The target is an OmpR/PhoB-type domain-containing protein from Mycobacteriales.

Target sequence: MHLTPTEWGMLEVLVRNRGKLVGREELLKEVWGPAYATETHYLRVYLAQLRRKLEDDPSHPKHLLTESGMGYRFEA

Starting nanobody, numbered sequentially along its chain: QVQLQESGGGLVQAGGSLRLSCAASGNTSSLILMGWYRQAPGKEREFVAAILKSGSTFYADSVKGRFTISRDNAKNTVYLQMNSLKPEDTAVYYCASIFKGYWGQGTQVTVSS

A model of the two together, with the target as the first chain:
Amino acid sequence: MHLTPTEWGMLEVLVRNRGKLVGREELLKEVWGPAYATETHYLRVYLAQLRRKLEDDPSHPKHLLTESGMGYRFEA
Amino acid sequence: QVQLQESGGGLVQAGGSLRLSCAASGNTSSLILMGWYRQAPGKEREFVAAILKSGSTFYADSVKGRFTISRDNAKNTVYLQMNSLKPEDTAVYYCASIFKGYWGQGTQVTVSS
Repeated sequence: MHLTPTEWGMLEVLVRNRGKLVGREELLKEVWGPAYATETHYLRVYLAQLRRKLEDDPSHPKHLLTESGMGYRFEA
Repeated sequence: QVQLQESGGGLVQAGGSLRLSCAASGNTSSLILMGWYRQAPGKEREFVAAILKSGSTFYADSVKGRFTISRDNAKNTVYLQMNSLKPEDTAVYYCASIFKGYWGQGTQVTVSS
């Protein structure tokens, strides 16, 4: 299994914030930098890629969670 | 497809140290995030520490500075070095492949005062 540098970056931010909501703008800034703070469609694409690679059932994730309208959270 | 086996638990005096090992076998290519959990009698299982295949480490606040997680990817083994142990650390410790939900059988750690 291989994660791209961006996938690693997103995963590390979410795991570092275990149990805490990470807002969309914050996550974009941390992974892609300040210039990308409004590119929220990247989050959907990369989260789907991470779920496909990591979750047992990507369509029913247990760990890489979306908090609708707010952001994302990793549960251990 | 993956078997996890913990070792290194036991009885230790407060202030002492133990080193737990978790050997993984089977289809280990998917073990991206490995971790340790613990469960004390009458309590829910709680997160202790995790390590990414990249080497990045994460800890529960209650163990920071006392416990160190590490991994040897060539041996498919994860370690938990537990220093400055307290009676509150008494629990069954479980190794886990967090995303895939594989669990070891657990190893008892008992810290006497």

All structures and binding outcomes described here are computed predictions, and none comes from an experiment.

The first mutant, Lys53→Leu + Thr57→Ala in the binder's CDR2, is predicted to boost binding. Lys53 only grazes the target's Trp8, whereas leucine rests against it, and a nonpolar side chain plausibly suits the indole ring better. Position 57 has no lasting target contact before or after, although its contribution is not tested separately. Both edits enter the working design.

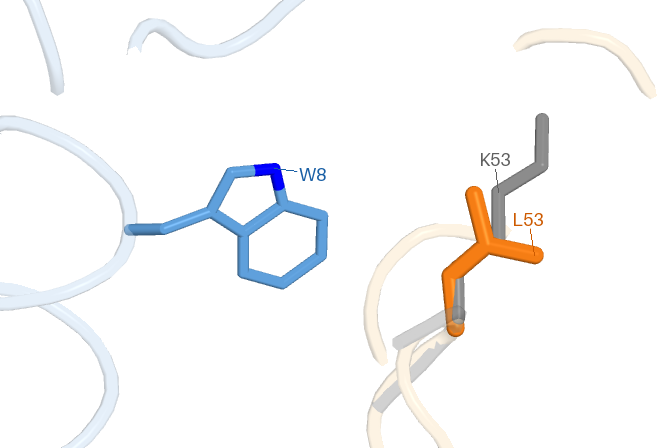
Lys53→Leu beside target Trp8, with the old side chain gray, the new one orange and target residues blue. Here and below, any dashes link polar atoms that lie close in one sampled model; a bond that most other predictions lack is treated as absent in the text.

With Leu52→Met + Phe99→Met, predicted binding is greatly reduced. In CDR2, Met52 keeps the leucine's contacts with target Trp8, Leu11 and Glu12. In CDR3, Phe99 occupies a largely hydrophobic pocket formed by target Leu11, Leu54, His63, Leu64 and Phe74, and methionine no longer reaches Leu11. Poorer filling of this pocket is a likely cause, but either edit could contribute.

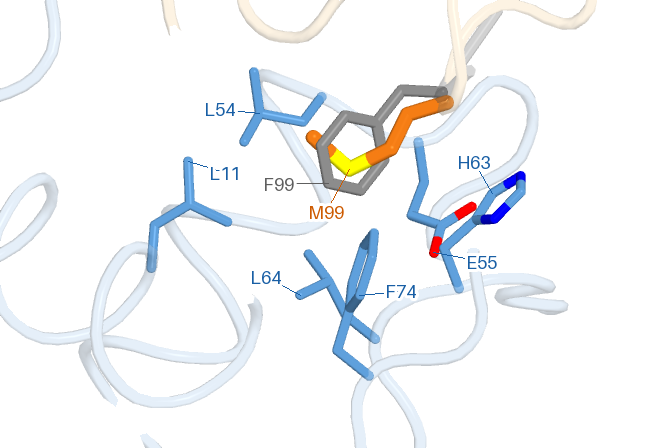
Phe99→Met among target Leu11, Leu54, His63, Leu64 and Phe74.

Ile98→Phe, in CDR3, lowers predicted affinity. The backbone hydrogen bond to target His63 and the contact with target Ala76 both survive, and the binder's Lys100 gains a salt bridge to target Asp56. However, the framework residue Phe47 loses touch with target Ala76, suggesting that the bulkier ring shifts how the nanobody sits.

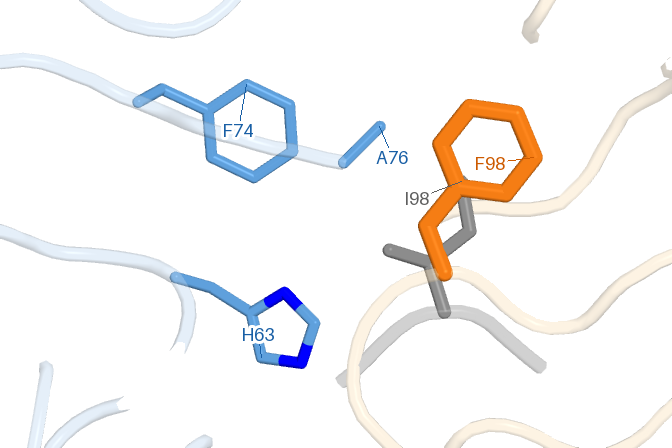
Ile98→Phe with target His63, Phe74 and Ala76.

Predicted binding is essentially unchanged by Ser56→Leu in CDR2. A hydrogen bond to target Glu12 gives way to simple packing against the same residue. Other contacts are reshuffled: the binder's Leu52 gains target Val15, for example, while its Leu33 loses it. Gains and losses appear to balance, and the working design keeps serine.

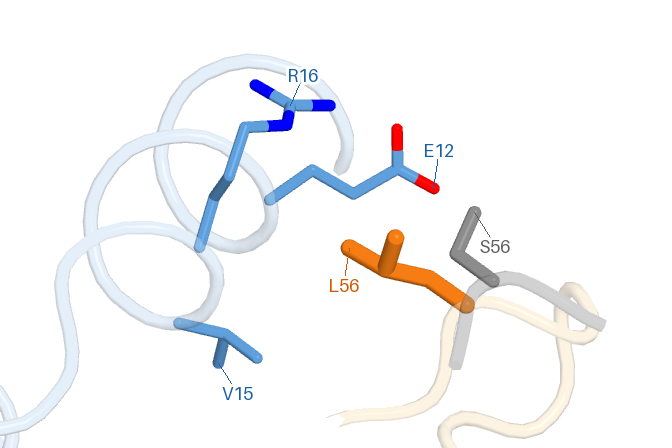
Ser56→Leu with target Glu12, Val15 and Arg16.

Leu52→Ala + Phe99→Ile is predicted to diminish binding sharply. No reliable complex is obtained, so the new contacts are unknown. Alanine removes most of the side chain that covers target Trp8, Leu11 and Glu12, while isoleucine puts a smaller, branched group in place of the pocket-filling ring. Either loss could be responsible.

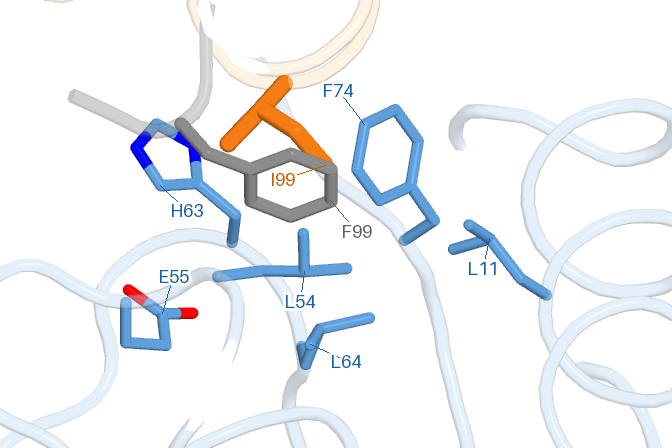
Phe99→Ile with target Leu11, Leu54, His63, Leu64 and Phe74.

For Phe99→Val alone, predicted affinity is much lower, and the nanobody again cannot be placed with confidence. Changing this position is therefore enough to undo the modelled interface. Valine is hydrophobic, but probably too short to span the target's pocket from Leu11 to His63.

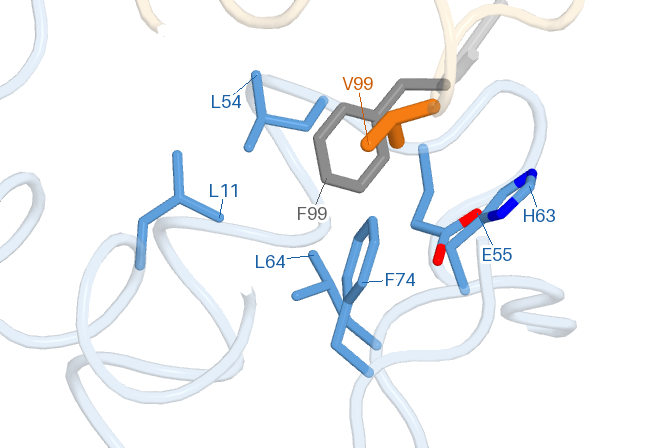
Phe99→Val with target Leu11, Leu54, His63, Leu64 and Phe74.

Predicted binding is improved by Ser29→Asn + Ser54→Arg. Position 29, in CDR1, only brushes target Met1 with either side chain. In CDR2, Ser54 lies at the fringe of target Trp8 and Glu12 in the working design, whereas arginine lies against the tryptophan and forms a salt bridge with the glutamate. Its long chain and positive tip suit this pairing of an aromatic ring and an acid, making it the likelier, though unproven, source of the gain. Both edits are carried forward.

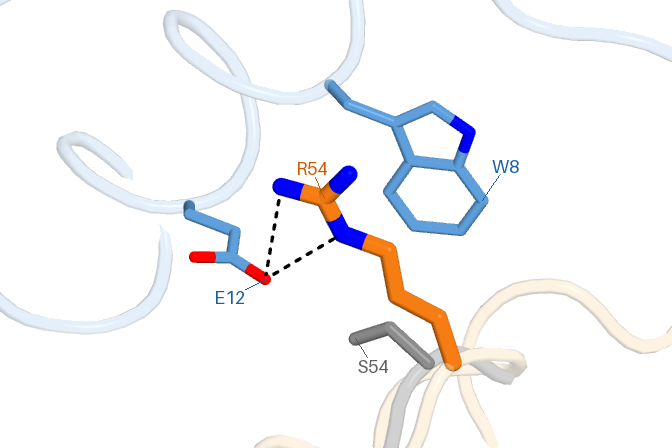
Ser54→Arg with target Trp8 and Glu12.

The mutant Ser30→Ile + Ile98→Leu has lower predicted affinity. In CDR1, Ile30 gives up the serine's faint contact with target Met1. Leu98 still touches target Ala76 but loses the backbone hydrogen bond to target His63, and the framework residues Tyr37 and Phe47 both part from that alanine. A salt bridge from binder Lys100 to target Asp56 does not compensate. Isoleucine's branching may help position the CDR3 backbone, although the two edits cannot be separated here.

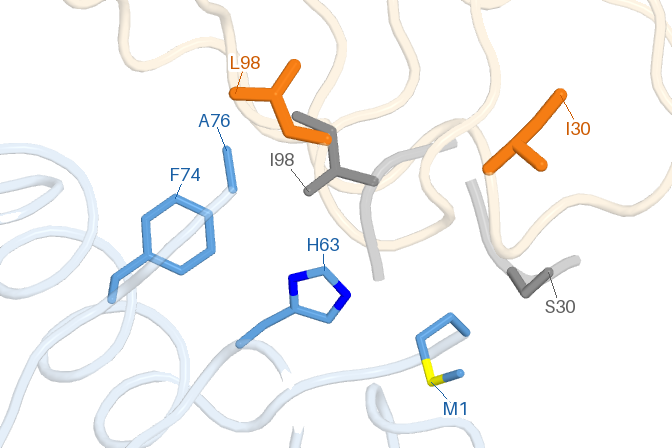
Ser30→Ile + Ile98→Leu with target Met1, His63, Phe74 and Ala76.

Ile32→Ser + Ile98→Met causes a large fall in predicted binding and leaves no dependable model of the complex. Ile32, in CDR1, ordinarily meets target Met1, Trp8 and Leu54, a nonpolar surface that a small, polar serine would cover poorly. Methionine also brings flexibility to the position that hydrogen-bonds to target His63. Both changes may matter.

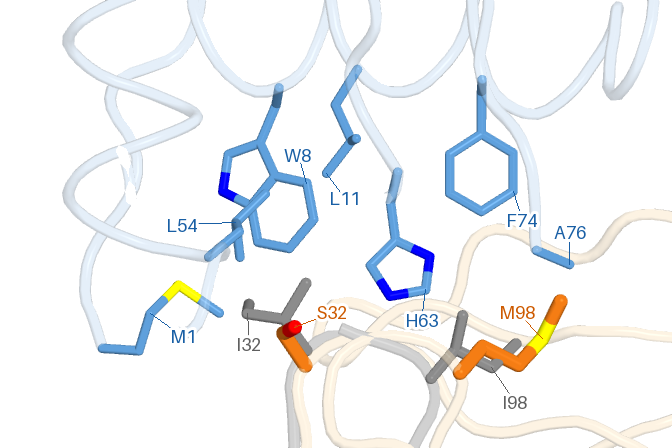
Ile32→Ser + Ile98→Met with target Met1, Trp8, Leu54, His63 and Ala76.

Phe99→Leu by itself is predicted to diminish binding greatly. Leucine retains target Leu54, His63 and Phe74 but misses Leu11 and Leu64. The backbone hydrogen bond to target His63 passes from binder Ile98 to Leu99, and the framework contacts with target Ala76 disappear, while binder Lys100 again pairs with target Asp56. The loop seems to resettle around a side chain that cannot fill the pocket as the flat ring does.

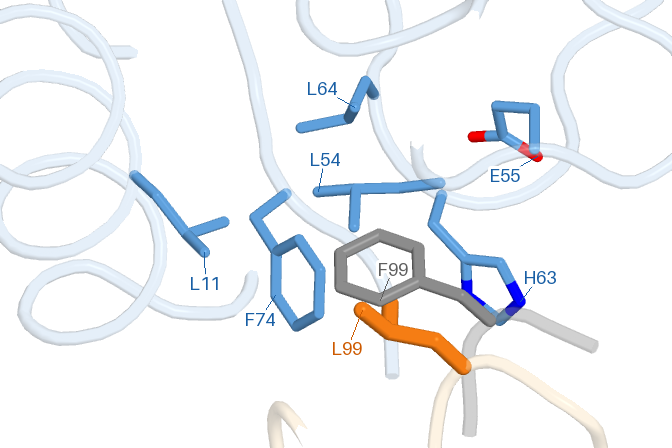
Phe99→Leu with target Leu11, Leu54, His63, Leu64 and Phe74.

With Leu33→Lys + Tyr59→Gly, predicted affinity is far lower, and no trustworthy binding arrangement emerges. Leu33, in CDR1, sits against target Val15 and Phe74, where burying a lysine's charge would be costly. Tyr59, in CDR2, has only marginal contact with target Arg18, but glycine could loosen the strand that carries it. Neither explanation is tested on its own.

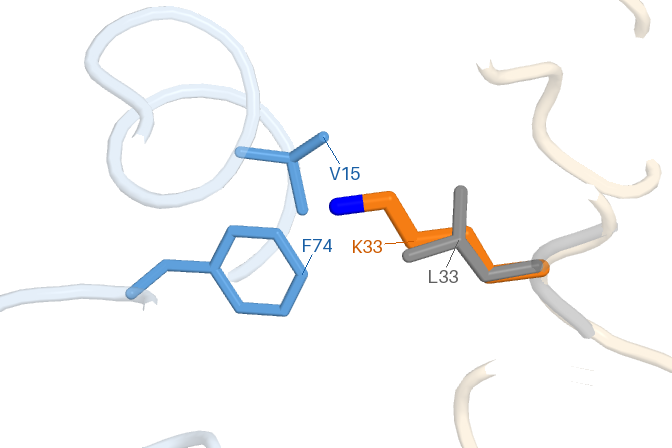
Leu33→Lys laid onto the earlier design's pose, with target Val15 and Phe74.

Predicted binding is also strongly reduced for Leu33→Val + Phe99→Tyr, whose placement on the target remains uncertain. Valine shortens the side chain that reaches target Val15 and Phe74. Tyrosine preserves the aromatic ring but adds a hydroxyl group, which may find neither room nor a partner in the pocket. Because the edits come together, this mutant does not establish whether tyrosine alone is tolerated.

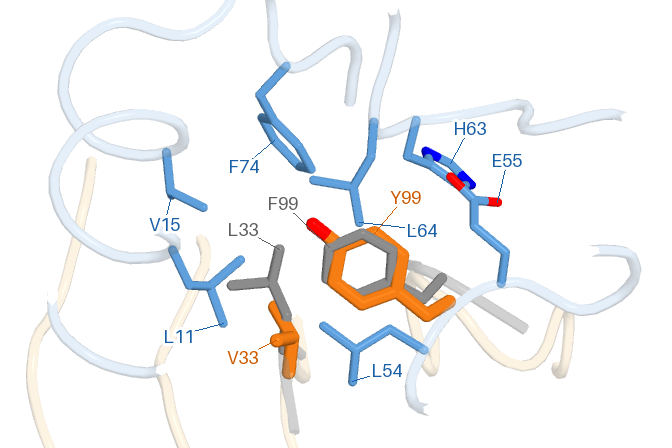
Leu33→Val + Phe99→Tyr with target Leu11, Val15, Leu54, His63, Leu64 and Phe74.

Phe58→Glu, in CDR2, is predicted to boost binding. The phenylalanine lies against target Val15 and Arg16, while the glutamate instead contacts target Arg18 and forms a salt bridge with it. The binder's Tyr59 gains a backbone hydrogen bond to the same arginine and its Leu52 picks up target Val15, although its Ser56 loses the hydrogen bond to target Glu12. An acid apparently suits this arginine-bearing edge better than an aromatic ring, and Glu58 joins the working design.

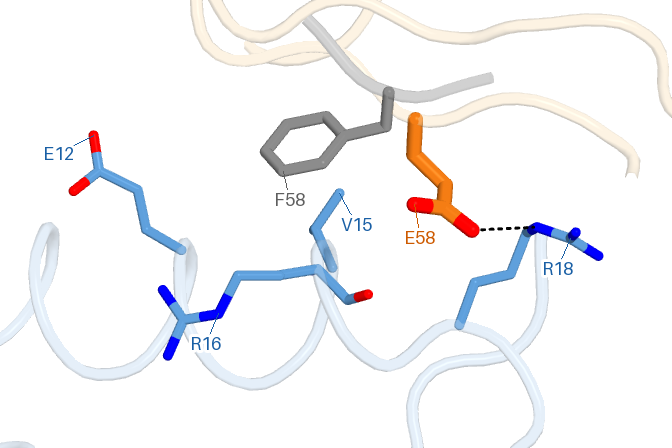
Phe58→Glu with target Glu12, Val15, Arg16 and Arg18.

Predicted affinity drops steeply with Tyr59→Trp + Phe99→Leu. Trp59 preserves the hydrogen bond to target Arg18, as is reasonable for a bond made by the backbone. Leu99 keeps only target Leu54 and His63, losing Leu11, Leu64 and Phe74. Since this leucine was already damaging on its own in an earlier working design, it probably explains much of the decline.

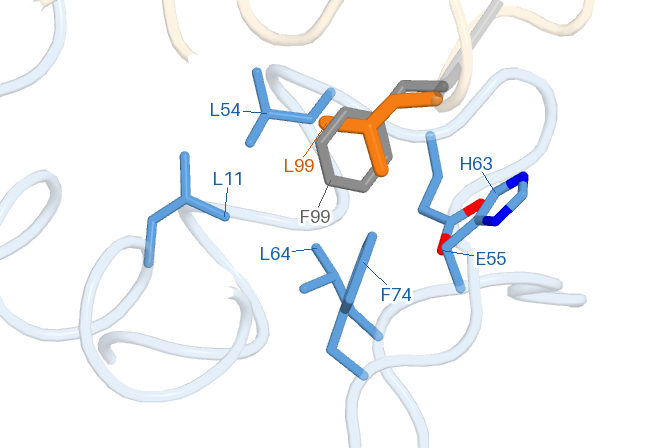
Phe99→Leu with target Leu11, Leu54, His63, Leu64 and Phe74.

For Ile32→Phe + Phe99→Met, predicted binding is much reduced. Phe32 retains target Trp8 and Leu54 and extends to Met1 and Leu3, and the binder's Lys100 now touches target Leu54. Yet Met99 again falls short of target Leu11, and binder Ile98 loses its hydrogen bond to target His63. Broader contact in CDR1 does not appear to offset a disturbed CDR3, though the effect of Phe32 alone is unknown.

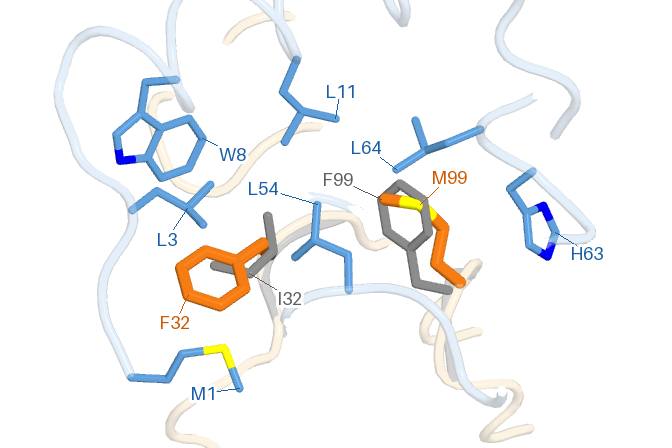
Ile32→Phe + Phe99→Met with target Met1, Leu3, Trp8, Leu11, Leu54, His63 and Leu64.

Leu53→Ile + Arg54→Thr is predicted to diminish binding substantially. Both new CDR2 residues still touch target Trp8, but threonine offers target Glu12 a neutral hydrogen bond in place of the salt bridge, and the binder's Leu52 loses contact with the tryptophan. The missing charge pair may be responsible, as may the strain of two adjacent β-branched residues in a turn.

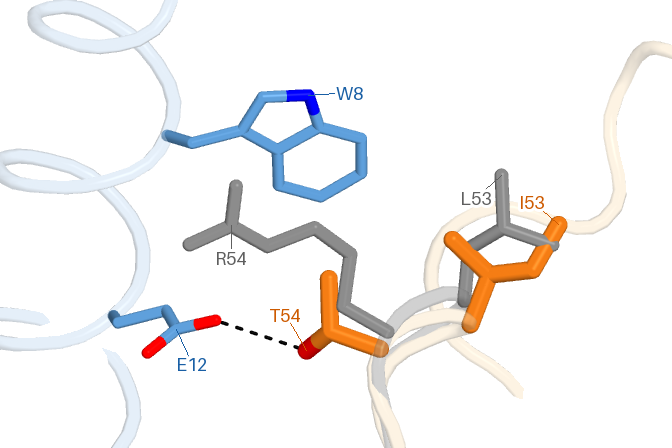
Leu53→Ile + Arg54→Thr with target Trp8 and Glu12.

The best design overall carries Ser29→Asn + Lys53→Leu + Ser54→Arg + Thr57→Ala + Phe58→Glu. Its interface is modelled with confidence, and its predicted affinity is far higher than that of the starting nanobody.

Final sequence: QVQLQESGGGLVQAGGSLRLSCAASGNTNSLILMGWYRQAPGKEREFVAAILLRGSAEYADSVKGRFTISRDNAKNTVYLQMNSLKPEDTAVYYCASIFKGYWGQGTQVTVSS

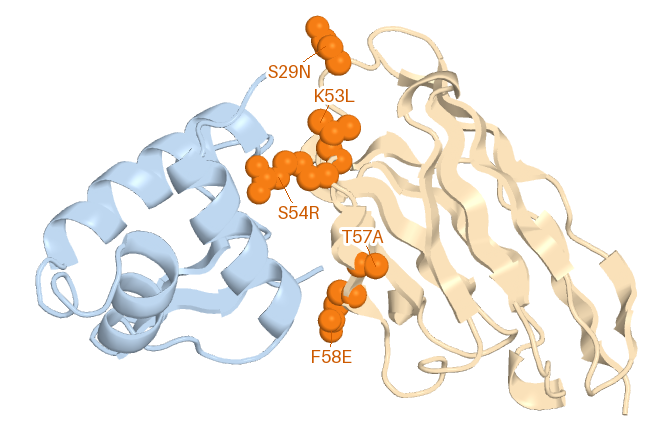
The final complex, with the target pale blue, the binder pale orange and the side chains that differ from the start as orange spheres.

For this target, the predictions favor a hydrophobic center bordered by complementary charges. The clearest requirement is phenylalanine at binder position 99, filling the pocket of target Leu11, Leu54, His63, Leu64 and Phe74. Isoleucine is preferred at binder position 98, whose backbone hydrogen-bonds to target His63. The binder's Ile32, Leu33, Leu52 and Leu53 supply nonpolar cover across target Trp8, Leu11, Val15, Leu54 and Phe74, although the evidence for each comes from paired edits, and its framework Phe47 rests on target Arg18 and Ala76. At the border, the predictions favor arginine at binder position 54, facing target Trp8 and Glu12, and glutamate at 58, facing target Arg18 with support from the backbone of binder Tyr59. Binder position 56 accepts serine or leucine about equally.

The changes to avoid are smaller aliphatic side chains at binder position 99, a bulky ring at 98 and, less certainly, polar or shortened residues at 32, 33 and 52 or loss of the charge at 54. A salt bridge from binder Lys100 to target Asp56 is not worth pursuing at the expense of CDR3's fit, since every mutant that gains it has lower predicted affinity.